# A nanobody against an HPr domain-containing protein

A helical lysine stood out on the target, an HPr domain-containing protein from Candidatus Pacearchaeota, because it offered both a charge to pair with and a hydrocarbon stem to lean against. The binder, a 126-residue nanobody, approached it through CDR3. Every binding effect here should be read as a prediction, since structures and outcomes alike were computed rather than measured.

Target: MLMTILSDRIEVDSRDFYEEDILIRDFLGIHQRPSRAIAILAGKYEGDVRISYGSCEADAKSEMEVMLLSVIGGETVRLKVSKKYENYFSVANNIISLMSSELMTPISTILVSTN

Starting nanobody: EVQLLESGGGLVQAGDSLRLSCAASGRTSRVATTGWFRQAPGKEREFVAAIILSSGSTYYADSVKGRFTISRDNAKNTVYLQMNSLKPEDTAIYYCAASPVNDPDLVHEEILYKYWGQGTQVTVSS

In silico complex, binder last:
Amino acid sequence: MLMTILSDRIEVDSRDFYEEDILIRDFLGIHQRPSRAIAILAGKYEGDVRISYGSCEADAKSEMEVMLLSVIGGETVRLKVSKKYENYFSVANNIISLMSSELMTPISTILVSTN
Amino acid sequence: EVQLLESGGGLVQAGDSLRLSCAASGRTSRVATTGWFRQAPGKEREFVAAIILSSGSTYYADSVKGRFTISRDNAKNTVYLQMNSLKPEDTAIYYCAASPVNDPDLVHEEILYKYWGQGTQVTVSS
């Protein structure tokens, strides 16, 4: 049996994405603080992570690009996580868990009284 | 959505032990990680320890490793911090916090913790 060994240049199809639609339940939408949290989570993944909203798309690793999508509460966005690396599903689930919560701002910040 | 209630703080002498408790209520199925943070007077709040509730995996700041132990009782929705060999520099307000994220590499990231208790004072005199 003859086996042909290709070069170590293996092209990965960048269109092979895990995709989920996410309803943004946070009443304040995706403002600066959630955008930073999303960017930190997405930054752990070596592959592409993108968020699309209407005709716009952001690199989820960029706090600024995510914030500039200007997503308000009650809107649906699409998360896209490249399947290039085997941990894509775990990363996607963590991002979904963060973005699906009703409060992306820490509740203690809202409820703390001064002494 | 999720309420956290700390207990067990107090005034102790150097070398003593204390056990802190963090009882969670509400939508506790949304909690993937529970952590402890502390804030000493005039300092920024810092990570102490965390546990990923599904796996039981534990993580510690270097300053407390070997002296503190985080554990869980999932049936009671309670996480514990056993603090042994306490030092004056352990004096702080200790906060329990909960996150929907279970990434081992991000357990120290305060911004990912959505739910916080009111804090409990620990004072270690020499």

Numbering is sequential along each chain, not an antibody scheme. Residues belong to the binder unless marked as the target's, and the parent is the best design at the time.

## CDR3 along the target helices

Mutant D103T+L106E; predicted target binding diminished. L106 had rested against target I40, L41 and K44. Glutamate formed a salt bridge with that lysine but left the hydrophobic pair, and N102 lost its hydrogen bond to target N94. Position 103 stayed peripheral. The charge pair probably did not repay the lost packing.

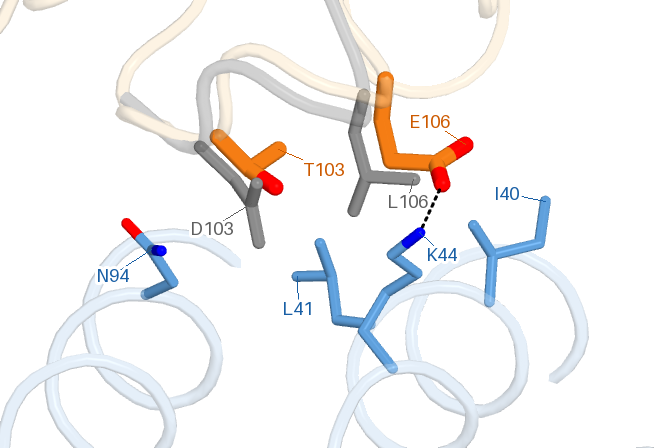
L106E and D103T, with old side chains in gray, new ones in orange, and target I40, L41, K44 and N94 in blue. Here and below, any dashes link polar atoms that lie close in one sampled model; a bond that most other predictions lack is treated as absent in the text.

The P100L+D103R variant was dropped, predicted to bind far worse. P100 had sat against target S97, while D103 grazed target K44 and N94. The mutant could not be placed reliably. Losing proline's rigidity and bringing a positive charge near the lysine were both plausible causes.

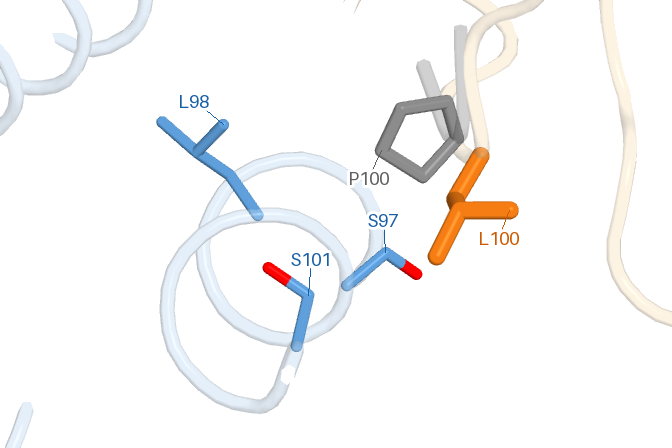
P100L laid onto the parent's pose, with target S97, L98 and S101.

When L112V+Y113A was introduced, the prediction was looser binding. L112 had covered target A37, and Y113 had brushed target P106. No dependable pose emerged with the smaller side chains, which may have removed support from the interface or the loop itself.

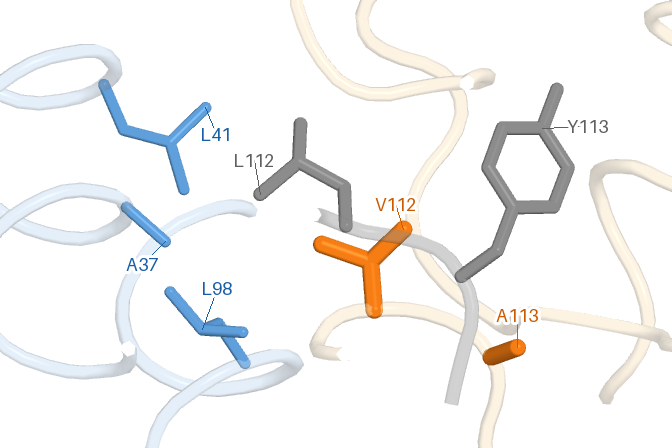
L112V and Y113A beside target A37, L41 and L98.

With the parent as the baseline, E109R+Y115M lowered predicted affinity. Arginine settled against target I40, which glutamate had only skimmed, and methionine just reached target M104 where tyrosine had lacked a steady partner. These added contacts did not explain the decline.

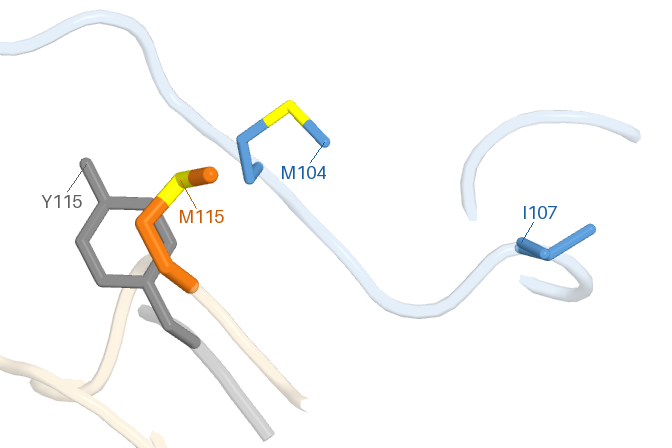
Y115M near target M104 and I107.

Mutant V101N+E109W; modelled binding diminished sharply. V101 had nestled against target L41 and N94, and E109 had lain at the edge of target I40. The new pose was uncertain. A polar amide may have suited the target leucine poorly, though the bulky tryptophan could also have interfered.

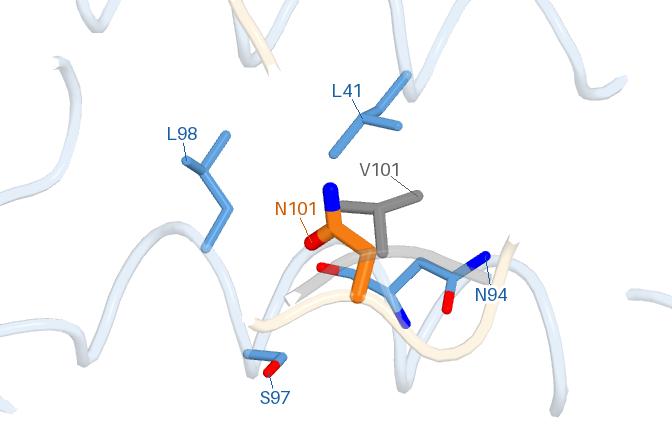
V101N among target L41, N94, S97 and L98.

The V101A+D103Q variant was set aside, with far weaker binding expected and no trustworthy pose. Alanine lacked the methyl branches with which valine had met target L41 and N94, whereas D103 had made only glancing contact. Together with the previous mutant, this suggested a need for nonpolar bulk at 101, without isolating it.

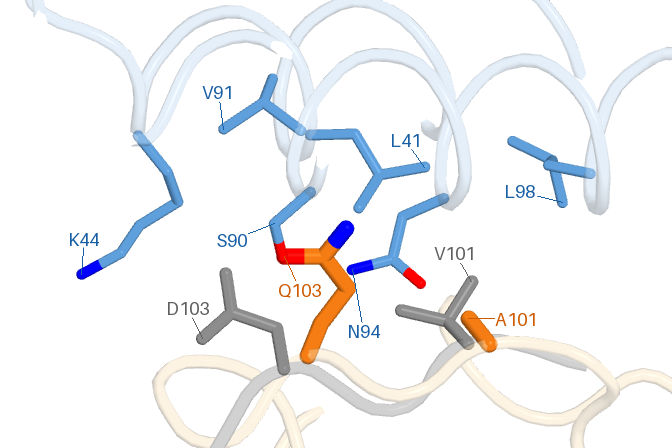
D103Q and V101A laid onto the parent's pose, with target L41, K44, S90, V91, N94 and L98.

Introducing N102Y+Y115K gave much looser predicted binding. N102 had hydrogen-bonded to target N94, while Y115 had held no lasting contact. The mutant's placement was unresolved, but an aromatic ring might not have fitted where the small amide did.

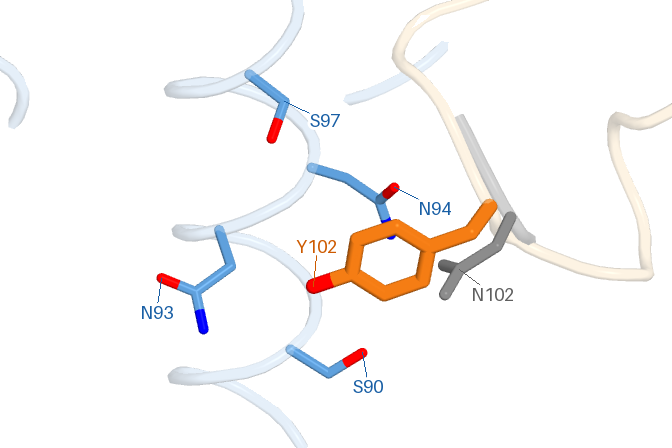
N102Y near target S90, N93, N94 and S97.

Relative to the parent, P100N+D105E greatly lowered computed affinity. The mutations altered both the proline against target S97 and the aspartate salt-bridged to target K44, and left no convincing pose. Glutamate kept the charge, so its extra length or a more flexible backbone at 100 may have been responsible.

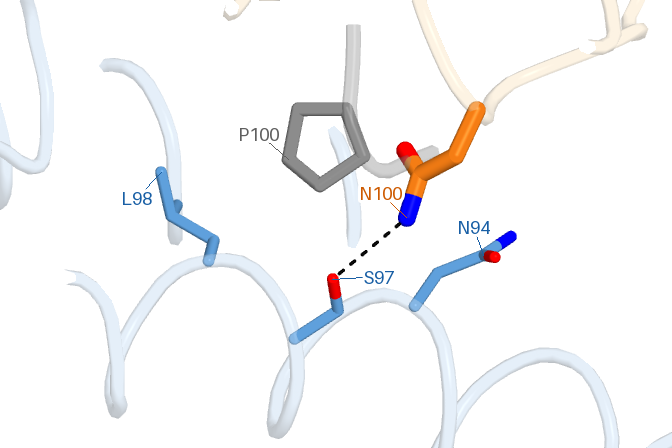
P100N beside target N94, S97 and L98.

Mutant P100Y+Y115F; predicted binding fell steeply. Its contacts could not be assigned with confidence. Y115F only removed a hydroxyl from a residue without a steady target partner, so crowding near target S97 by the new tyrosine seemed the likelier cause.

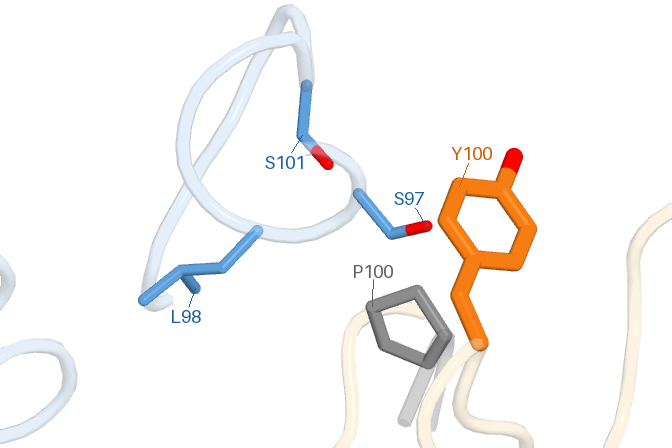
P100Y beside target S97, L98 and S101.

The P100L+L106S variant was dropped for weaker modelled binding. L100 only grazed target S97 and S101, while S106 lost target I40 and scarcely reached target L41 and K44. D105 exchanged its salt bridge to target K44 for a backbone hydrogen bond, and N102 lost its bond to target N94. Serine appeared too small and polar to cover this patch.

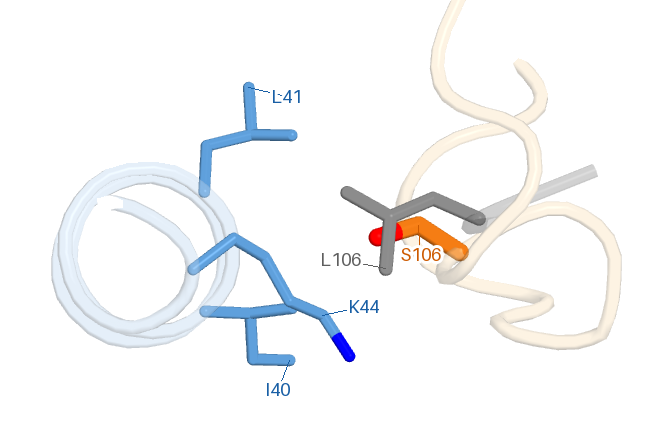
L106S facing target I40, L41 and K44.

With L106V+L112V introduced, binding was expected to loosen. V106 kept target L41 and K44 but lost target I40, and V112 no longer held target A37. Both side chains stayed hydrophobic while losing a carbon, which suggested that reach mattered at one or both positions.

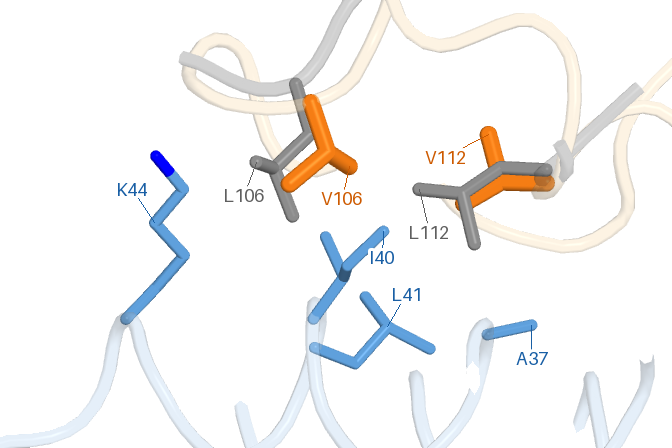
L106V and L112V along target A37, I40, L41 and K44.

Against the parent, still the starting design, E109D+Y113G lowered predicted affinity substantially and gave no reliable pose. The light contacts of E109 with target I40 and Y113 with target P106 hardly explained so large a loss. Y113 may have braced CDR3, which would also fit the mutant containing Y113A.

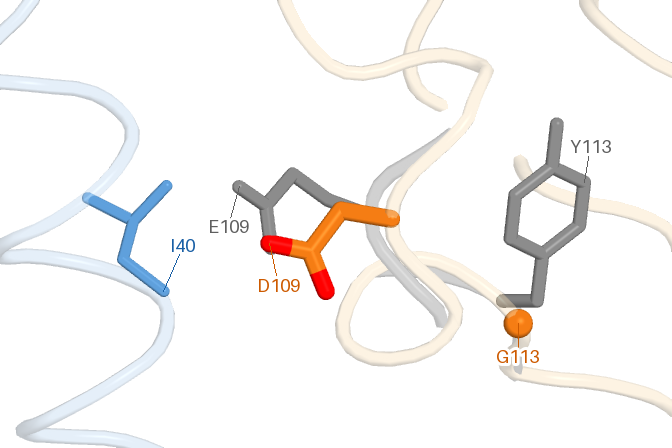
E109D and Y113G laid onto the parent's pose, with target I40.

## The target loop and the rim of the site

Mutant I111V+K114T; predicted target binding was greatly enhanced, and this became the parent. K114 had hydrogen-bonded to target S101 and the backbone of target L103. Threonine instead lay lightly against target L98 and the target loop from S101 to M104. V111 kept target R33 and A37 but released target R36. E110 gained a backbone hydrogen bond to target R33, while N102 lost its bond to target N94.

Removing a long, charged side chain from partly hydrophobic surroundings may have eased the fit. The contacts alone did not account for the size of the gain, however, and neither mutation was tested separately.

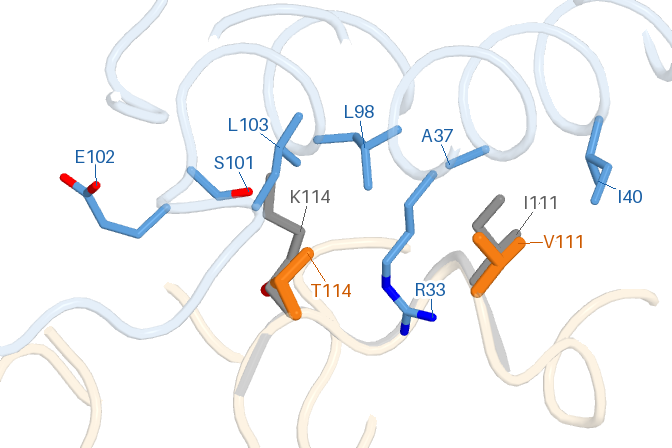
K114T and I111V, the old binder laid onto the new pose, with target R33, A37, I40, L98, S101, E102 and L103.

The P100V+T114L variant was a keeper, predicted to bind better, and became the parent. Leucine turned threonine's faint contacts into packing against target L98 and M104, both natural partners for an aliphatic side chain. P100 had by then been touching target S97 and L98, and valine kept only the serine. In CDR1, R30 gained a hydrogen bond to the backbone of target S97, while E110 lost its backbone bond to target R33.

Proline was therefore not essential in this background. Compact valine may have fitted where leucine, asparagine and tyrosine had not, or L114 may have outweighed its cost.

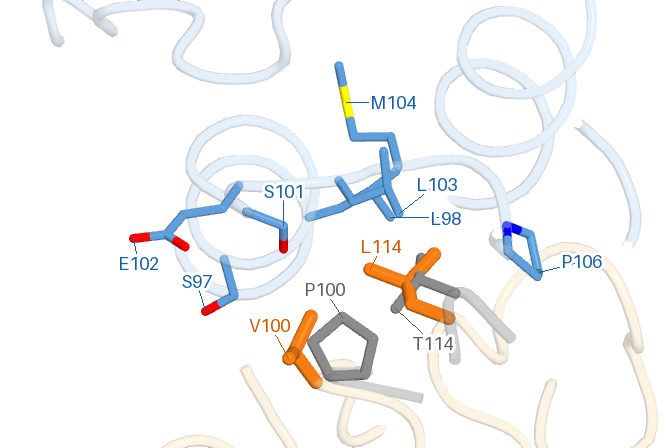
T114L and P100V with target S97, L98, S101, E102, L103, M104 and P106.

When V31I+E110Q was introduced, computed binding loosened, and the parent was retained. Position 31 in CDR1 had no stable target contact before or after, and position 110 skimmed target R33 in both designs. The contacts offered no explanation, although losing a negative charge near that arginine might have contributed.

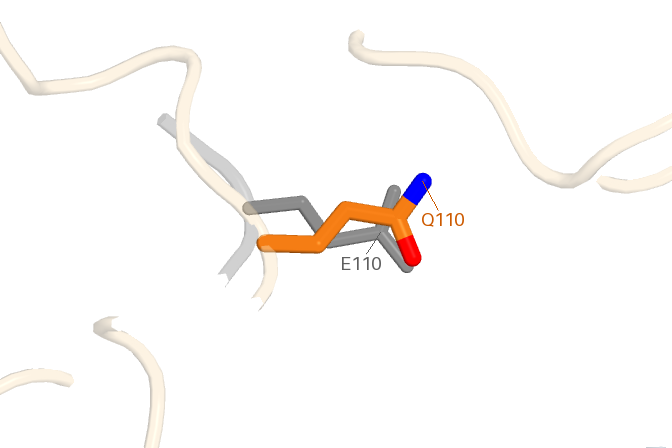
E110Q, with no target residue close enough to be drawn.

## The whole interface

The best design carried P100V+I111V+K114L relative to the start. It was predicted to bind far better, with a confidently modelled interface.

Final nanobody: EVQLLESGGGLVQAGDSLRLSCAASGRTSRVATTGWFRQAPGKEREFVAAIILSSGSTYYADSVKGRFTISRDNAKNTVYLQMNSLKPEDTAIYYCAASVVNDPDLVHEEVLYLYWGQGTQVTVSS

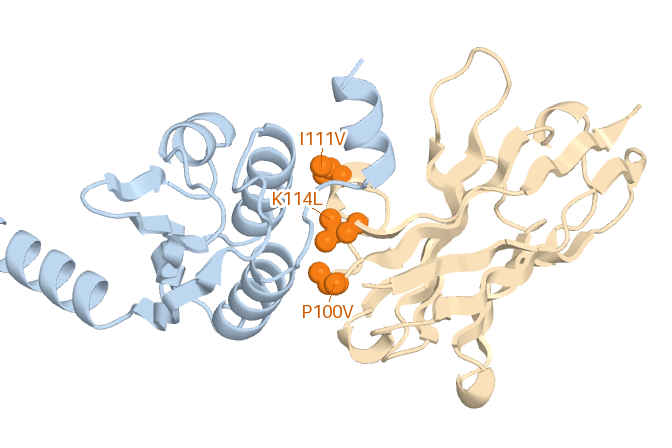
The final complex, with the target in pale blue, the binder in pale orange, and side chains that differ from the start as orange spheres.

The predictions favored a CDR3 lined with aliphatic side chains of suitable length. Leucine at 106 spanned target I40, L41 and K44, leucine at 112 reached target A37 and L41, and leucine at 114 met target L98 and M104. Smaller valines served at 100 against target S97, at 101 against target L41 and N94, and at 111 against target R33 and A37. Polar contacts framed this surface: salt bridges joined D105 to target K44 and R27 to target E102, N102 made a backbone hydrogen bond with target N94, and R30 bonded to the backbone of target S97.

Because the mutations came in pairs, each positional preference remained an inference. Within that limit, the predictions argued against shortening L106 or L112, putting polar residues at 101 or 106, cutting back V101 or Y113, and placing large side chains at 100 or 102. They also favored hydrophobic packing over an extra salt bridge at 106 or lysine's hydrogen bonds at 114.